Interviewer: The target is an anti-sigma factor antagonist from Pseudomonadota: MMQVDVRDDAGIVLIEPTGDIDGKTAPDFQDQVLVRVQPGARIVLNLARVPFMSSAGLRSMLLIYREAKSRGAKVVLAQVNKDIRGSMSATGFLSFFVVCDSVQDGMREAGG

The starting antibody Fv, numbered sequentially along each chain, is: VH: QVQLLESGAELARPGASVKLSCKASGYTFTDLSMQWVRQRPGQGLEWIGAIHPEFGVPRYSQKFKGKATLTADTSSSTASMQLSSLASEDSAVYYCARMNKAMDYWGQGTSVTVSS VL: DIQMTQSPSSLSASLGGKVTITCKANQDVYEVLAWYQHKPGKGPRLLIYYATNLQSGISSRFSGSGSGRDYSFSISNLEPEDAATYYCLQHMSIPLTFGGGTKLEIK

In silico complex, binder last:
């Protein structure tokens, strides 16, 4: 079970996982995010406490993107470290998301 | 119109280094990662690595770690690849390509020939 | 690493005909697969992205299908300009990997 903190802030759901997203944790991470991907949802996924994301994590990000697109939900990423950005950009997945340097910027982007 | 313009052919001695460049135009350079791919004579396409010009740490195929070094210069919209410690096996055509939904635009290729 | 097995390695076909090329992955790639045309002296050209989507400006004579590990690419109503080498690419996982290529000759 992966620690994932969730709160609602002004109609925007802030999701903050802690720890590596790998083959052991990605299914739980994915399930906890997907239950919040409701029609029209506005989500900030703050990766500040995620040091590493494996291929399983990248697969989870693809599925999150597809569900969000299908439901008209918006998922903004915040505080994605350079290692994870490298992996996501190499596969082309980074362009699915708006990526912000701060949660505050992420909240503004998701609310807009 | 999106265009990736690669630097000219290189002839090098074994043990030397070369730096290949890929100048992007027709889109915002910092939006998308740049990919590098090679083709050795009589062989298929091989992925070398990728770099996002602004935010990303370069990624490499394990085969090319220590061989290739990827950089990007946002002021000139140019991605570069340095190939070090050249050997005859490094003789190939090298392509840059941007990653959007796929590698949708490619450079024309740069030929590198390593000979004694 | 994901290995892409592309078949056949070469084929010949007649003008106006149809050909089909396949790529099989050794694990799921979730339709994150593209098809390219490559002619000597030029950079590869993207034909199909995400397994089934026709790239803008590409003839509808080109098509792609598949899911999971098994993908197919077809060219209908073959034209002389279709003589080229064709490659699939998976970009679901690093390292990105190409199929071995299929050289198409038009008789």
């Amino acid at each position: 079970m992966m620690q994932v903190d969730v709160r609602d802030d002004a109609g925007i759901v802030l999701i903050e996982p802690t720890g590596d997203i790998d083959g052991k944790t990605a299914p739980d991470f994915q399930d906890q995010v997907l239950v919040r991907v409701q029609p029209g949802a506005r989500i900030v996924l703050n990766l500040a406490r995620v040091p590493f994301m494996s291929s399983a994590g990248l697969r989870s990000m693809l599925l999150i993107y597809r569900e969000a697109k299908s439901r008209g939900a918006k998922v903004v990423l915040a505080q994605v470290n350079k290692d994870i950005r490298g992996s996501m950009s190499a596969t082309g997945f980074l362009s699915f998301f708006v990526v912000c340097d701060s949660v505050q910027d992420g909240m503004r982007e998701a609310g807009g | 119109q999106v265009q990736l313009l690669e630097s000219g052919a290189e002839l090098a001695r074994p043990g030397a280094s070369v730096k290949l460049s890929c100048k992007a135009s027709g889109y915002t350079f910092t939006d998308l990662s740049m990919q590098w791919v090679r083709q050795r004579p009589g062989q298929g396409l091989e992925w070398i690595g990728a770099i996002h010009p602004e935010f990303g740490v370069p990624r490499y195929s394990q085969k090319f770690k220590g061989k290739a070094t990827l950089t990007a210069d946002t002021s000139s919209s140019t991605a570069s690849m340095q190939l070090s410690s050249l050997a005859s096996e490094d003789s190939a055509v090298y392509y840059c390509a941007r990653m959007n939904k796929a590698m949708d635009y490619w450079g024309q290729g740069t030929s590198v020939t390593v000979s004694s | 690493d994901i290995q892409m097995t592309q078949s056949p390695s070469s084929l010949s076909a007649s003008l106006g005909g149809k050909v089909t090329i396949t790529c099989k992955a050794n694990q799921d790639v979730y339709e994150v697969l593209a098809w390219y045309q490559h002619k000597p002296g030029k950079g590869p050209r993207l034909l199909i992205y995400y397994a089934t989507n026709l790239q803008s400006g590409i003839s509808s004579r080109f098509s792609g299908s598949g899911s999971g590990r098994d993908y197919s690419f077809s060219i209908s109503n073959l034209e002389p300009e279709d003589a080229a080498t064709y490659y699939c690419l998976q970009h679901m996982s690093i390292p990105l990997t190409f199929g071995g290529g299929t050289k198409l000759e038009i008789k």

Where do they meet?

Designer: On a mostly helical surface. The heavy chain covers the target's Lys82 to Gly92, while the light chain reaches Leu58, Arg59, Arg66, Phe93 and Phe96 and shares the stretch around Ala90. Every structure and effect here is computed by structure prediction, not measured. Each mutant is compared with the template, the best design so far.

Interviewer: What does heavy-chain A50L do in CDR-H2?

Designer: It scores far below the template. Heavy-chain Ala50 rests against the target's Ala90, whereas leucine only grazes Ser89 through Gly92, and the antibody sits in a different pose. There is probably too little room for the larger side chain.

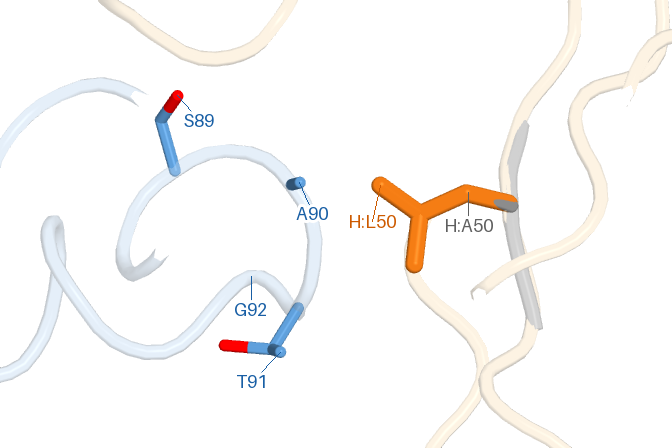
Heavy-chain A50L near target Ser89 to Gly92, with the old binder laid onto the new pose, the old side chain gray, the new one orange and target residues blue. Each close-up shows one of several predicted models, with close polar atoms joined by dashes; a bond that most other predictions lack is treated as absent in the text.

Interviewer: And heavy-chain Q35R with R59P?

Designer: The pair is predicted to be very harmful, and the model finds no reliable complex. In the template, heavy-chain Gln35 hydrogen-bonds to the target's Ala90 backbone. Heavy-chain Arg59 forms a salt bridge with target Asp83 and hydrogen-bonds to its backbone and to Ser87. Proline can do none of that, though either mutation could be responsible.

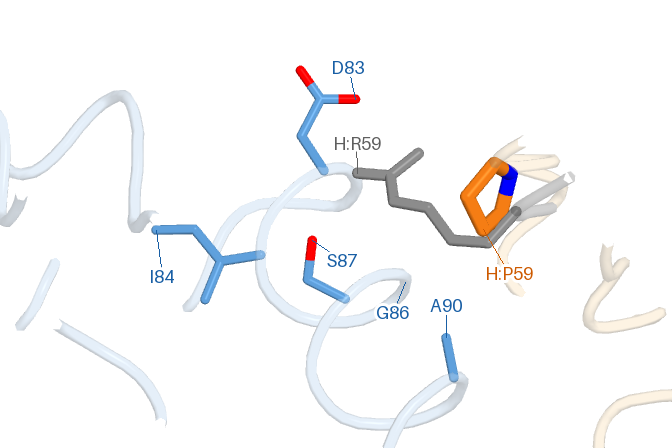
Heavy-chain R59P with target Asp83, Gly86, Ser87 and Ala90.

Interviewer: How does light-chain M92Y fare in CDR-L3?

Designer: It underperforms badly in silico. Light-chain Met92 nestles against the target's Leu58, Arg59 and Phe93, but with tyrosine the placement becomes uncertain. A rigid ring may not fit where a flexible chain does.

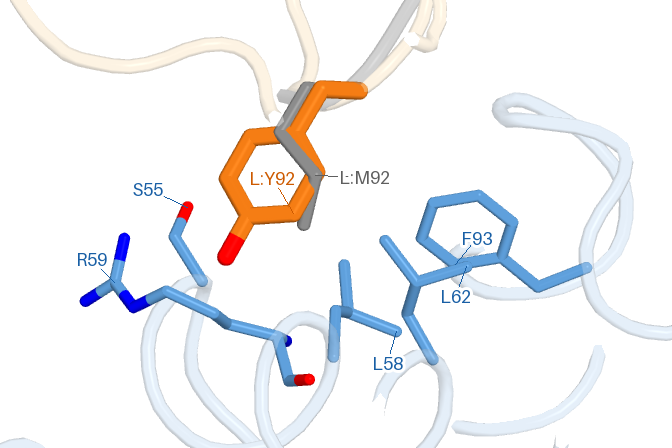
Light-chain M92Y on the earlier pose, with target Leu58, Arg59 and Phe93.

Interviewer: What about heavy-chain R59D alone?

Designer: That is computed to be strongly unfavorable, with no dependable pose. Aspartate is too short to reproduce arginine's hydrogen bonds and would bring negative charge toward the target's Asp83. This single mutation suggests that the arginine is an anchor.

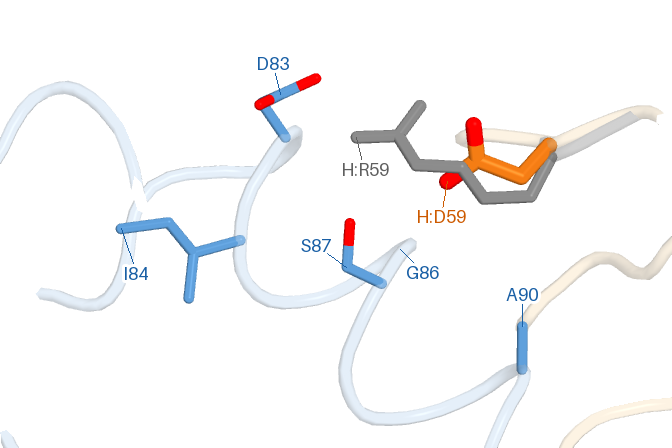
Heavy-chain R59D on the earlier pose, with target Asp83, Gly86 and Ser87.

Interviewer: And light-chain V32I in CDR-L1?

Designer: It scores far below the template. Light-chain Val32 lies against the target's Phe93, and isoleucine adds just one carbon, yet the model no longer settles on a complex. The fit may be tight, but the contacts don't explain so large a drop.

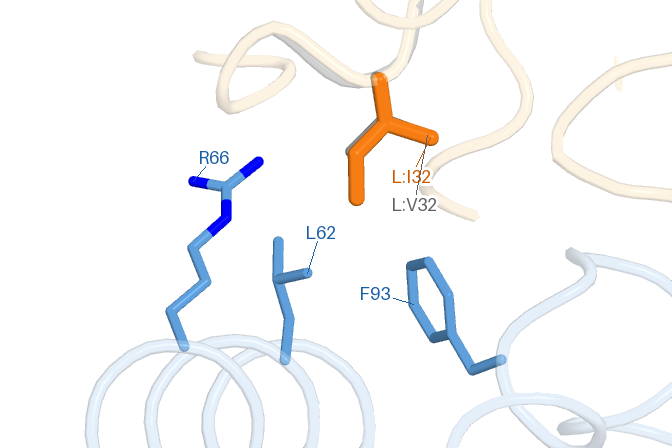
Light-chain V32I on the earlier pose, with target Leu62, Arg66 and Phe93.

Interviewer: What happens with light-chain M92E?

Designer: Glutamate is predicted to be very harmful, and the pose is unreliable. It might pair with the target's Arg59, but it would also put a charge beside Leu58 and Phe93. Together with the tyrosine result, this suggests a need for a side chain both flexible and nonpolar.

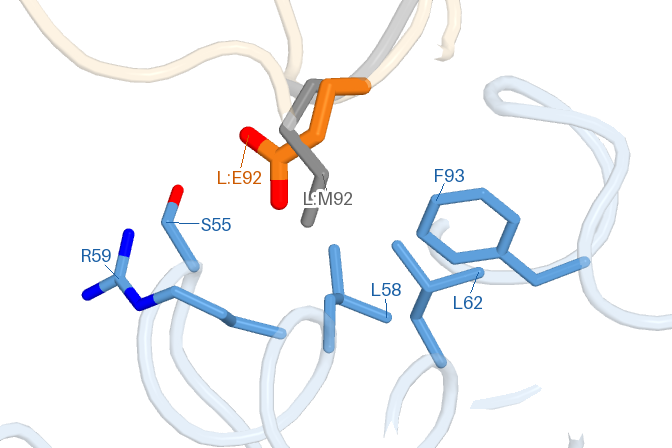
Light-chain M92E on the earlier pose, with target Leu58, Arg59 and Phe93.

Interviewer: Suppose heavy-chain Q35L and M99S are combined with light-chain E31V?

Designer: The mutant underperforms by a wide margin in silico, without a credible pose. Leucine cannot make the glutamine's hydrogen bond to target Ala90, serine offers less than methionine to cover Thr91 and Gly92, and valine cannot keep the glutamate's salt bridge with Arg66. Their separate costs are unknown.

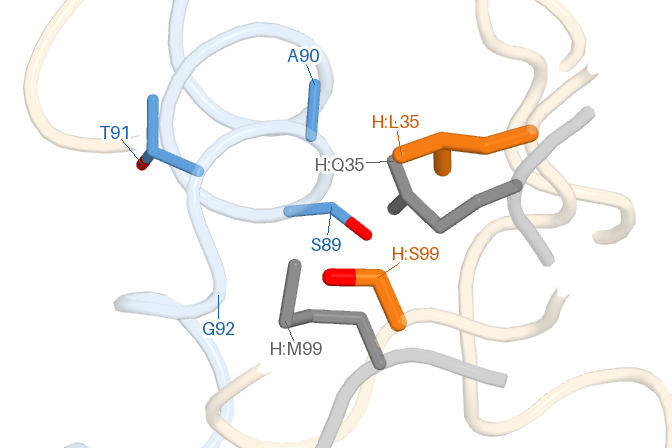
Heavy-chain M99S and Q35L with target Ser89 to Gly92.

Interviewer: What is the effect of light-chain I94H in CDR-L3?

Designer: It is computed to be highly unfavorable. Light-chain Ile94 sits against the target's Ser87 and Ala90, while histidine yields no trustworthy arrangement. A flat ring probably suits these small helix residues less well than a branched aliphatic chain.

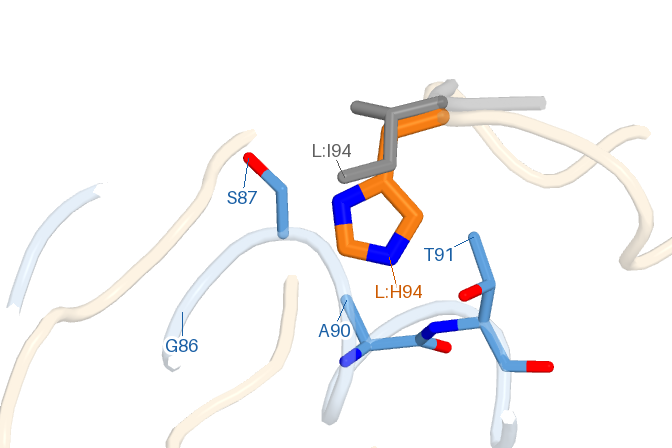
Light-chain I94H on the earlier pose, with target Ser87, Ala90 and Thr91.

Interviewer: And heavy-chain S33G with R59A?

Designer: Together they score far below the template and leave the pose unresolved. Glycine lacks the hydroxyl of heavy-chain Ser33, which hydrogen-bonds to the target's Ser89 backbone, and alanine cannot make arginine's bonds to Asp83 and Ser87. That fits the anchor idea, though both mutations may contribute.

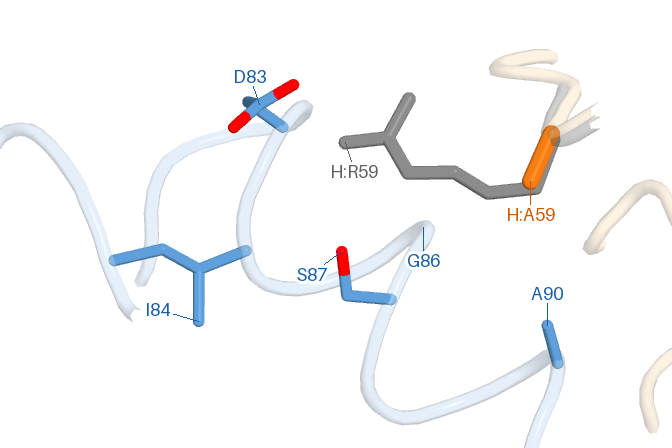
Heavy-chain R59A on the earlier pose, with target Asp83, Gly86 and Ser87.

Interviewer: What about heavy-chain H52A and M99L with light-chain I94Y?

Designer: This combination is predicted to be severely harmful, with no convincing complex. It removes the histidine resting on target Ser89, puts a branched chain beside Thr91 and Gly92, and again brings a ring toward Ser87 and Ala90. The ring is a plausible suspect, but it isn't isolated here.

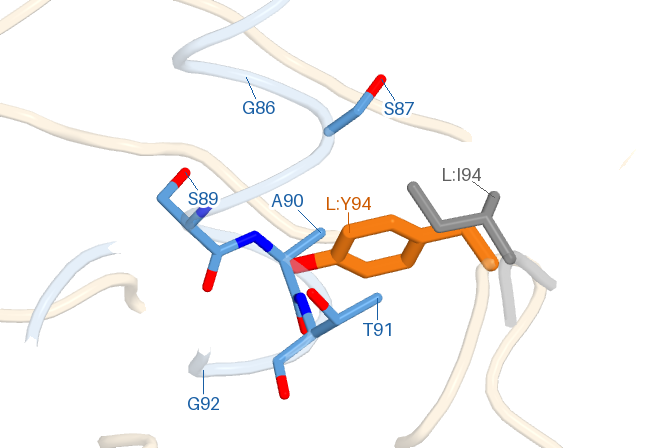
Light-chain I94Y on the earlier pose, with target Ser87, Ala90 and Thr91.

Interviewer: How do heavy-chain F55W and G56E do with light-chain Y30R?

Designer: They underperform heavily in silico, and the placement is uncertain. Tryptophan enlarges the ring lying on target Arg85, and glutamate adds bulk where glycine skims Lys82 and Gly86. The new light-chain arginine would face the target's positive Arg59 and Arg66. Crowding or repulsion could each explain it.

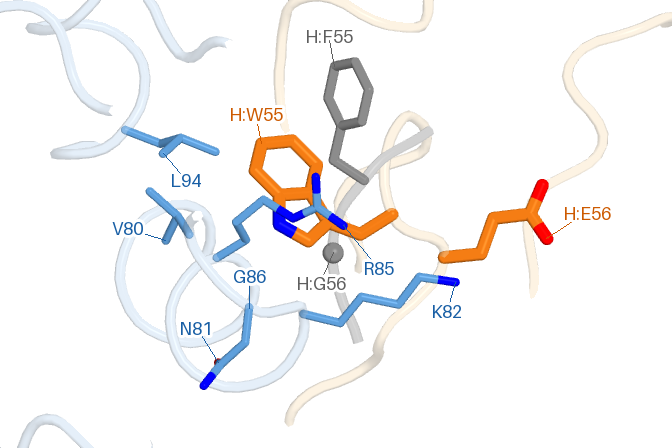
Heavy-chain F55W and G56E on the earlier pose, with target Lys82, Arg85 and Gly86.

Interviewer: And heavy-chain F55H alone?

Designer: It scores above the template and takes its place. Phenylalanine lies against the target's Arg85, whereas histidine only brushes Lys82, and the salt bridge between light-chain Glu31 and target Arg66 disappears. A smaller, more polar ring may suit this charged patch, but the contacts don't account for the gain.

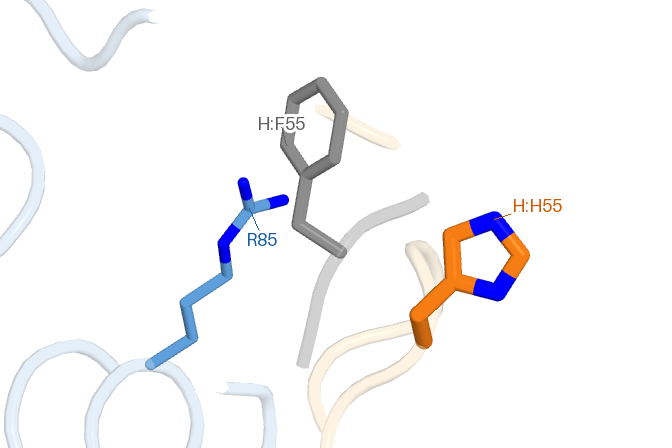
Heavy-chain F55H with target Arg85.

Interviewer: What do heavy-chain E54K and V57T do in CDR-H2?

Designer: The pair is computed to be favorable and joins the template. Heavy-chain position 54 has no lasting target contact before or after. Valine at 57 leans on target Lys82, while the similarly shaped but polar threonine lightly touches Lys82, Asp83 and Gly86. Heavy-chain His55 now reaches target Leu94, so the loop may settle differently, though neither mutation can be credited alone.

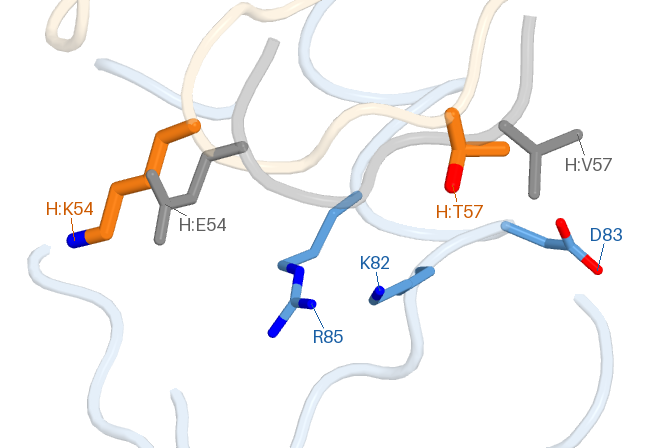
Heavy-chain V57T and E54K with target Lys82, Asp83 and Arg85.

Interviewer: And heavy-chain H52D, K101L and M103I together?

Designer: This mutant outperforms the template in silico, and all its mutations are kept. Histidine at 52 touches target Ser89, whereas aspartate forms a salt bridge with Arg85. In CDR-H3, lysine at 101 has no stable contact, but leucine lies against target Ser95 and Phe96. Position 103 makes no steady contact either way.

Target Arg85 also gains a hydrogen bond to the heavy-chain Thr30 backbone and contact with heavy-chain Lys54, despite their like charges, while heavy-chain His55 leaves target Leu94. The charge pairing and added nonpolar contact are plausible causes, but their shares are unknown.

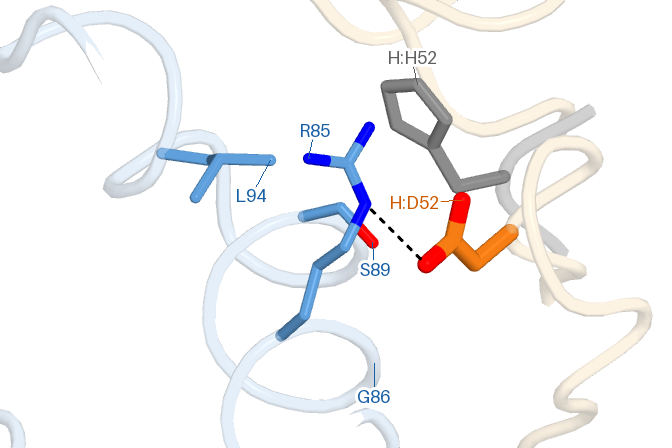
Heavy-chain H52D with target Arg85, Gly86, Ser89 and Leu94.

Interviewer: What does light-chain Y30V do in CDR-L1?

Designer: It is predicted to be harmless but no better, so the template keeps tyrosine. Valine preserves the contact with target Arg59 and the backbone hydrogen bond to Arg66, and adds contact with Leu62. Light-chain Asp28 also gains a salt bridge with target Arg59. The ring seems dispensable, and the extra contacts bring no evident benefit.

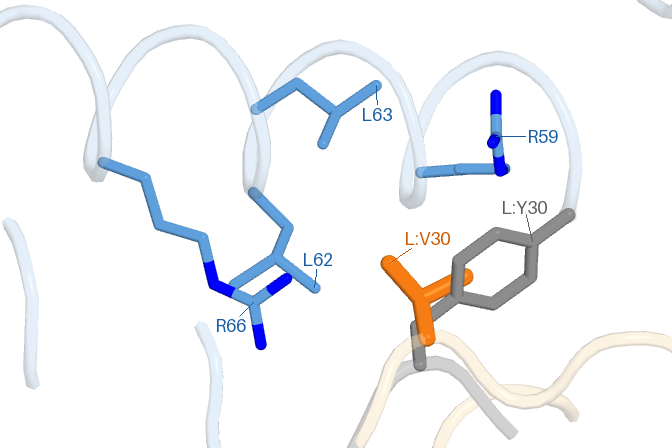
Light-chain Y30V with target Arg59, Leu62 and Arg66.

Interviewer: Which design is best overall?

Designer: The one with heavy-chain H52D, E54K, F55H, V57T, K101L and M103I and the original light chain. It scores far above the start, with a confidently predicted interface: VH: QVQLLESGAELARPGASVKLSCKASGYTFTDLSMQWVRQRPGQGLEWIGAIDPKHGTPRYSQKFKGKATLTADTSSSTASMQLSSLASEDSAVYYCARMNLAIDYWGQGTSVTVSS VL: DIQMTQSPSSLSASLGGKVTITCKANQDVYEVLAWYQHKPGKGPRLLIYYATNLQSGISSRFSGSGSGRDYSFSISNLEPEDAATYYCLQHMSIPLTFGGGTKLEIK

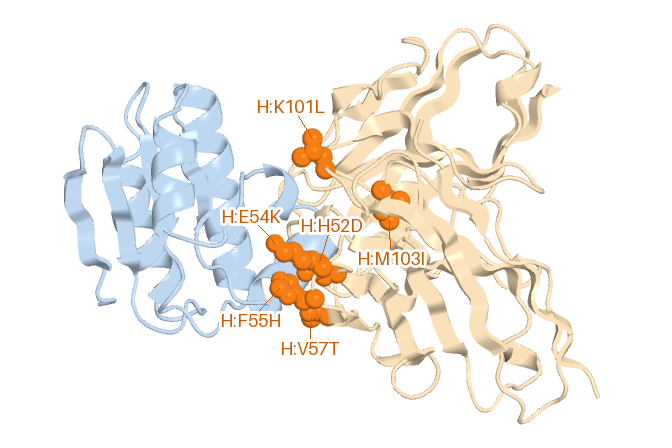
The final complex, with the target pale blue, the binder pale orange and side chains that differ from the start as orange spheres.

Interviewer: So what does this target want from a binder?

Designer: The predictions favor keeping the original core. That means heavy-chain Arg59 for target Asp83 and Ser87, a small heavy-chain Ala50 against Ala90, and heavy-chain Ser33 and Gln35 hydrogen-bonding to the target's backbone. Nonpolar contact comes from light-chain Met92 and Val32 at target Phe93, light-chain Ile94 at Ser87 and Ala90, and heavy-chain Met99 at Thr91 and Gly92.

Around that core, they favor histidine over phenylalanine at heavy-chain 55 and, as part of a combination, an acid at 52 for target Arg85 and leucine at 101 for Phe96. In the final model, heavy-chain Lys54 also pairs with target Asp101, heavy-chain Asn100 hydrogen-bonds to Ser95, and light-chain Glu31 again meets Arg66. Light-chain 30 accepts tyrosine or valine.

The changes to avoid are extra bulk at heavy-chain 50 or light-chain 32, rings at light-chain 92 or 94, an acid at light-chain 92, and replacement of heavy-chain Arg59.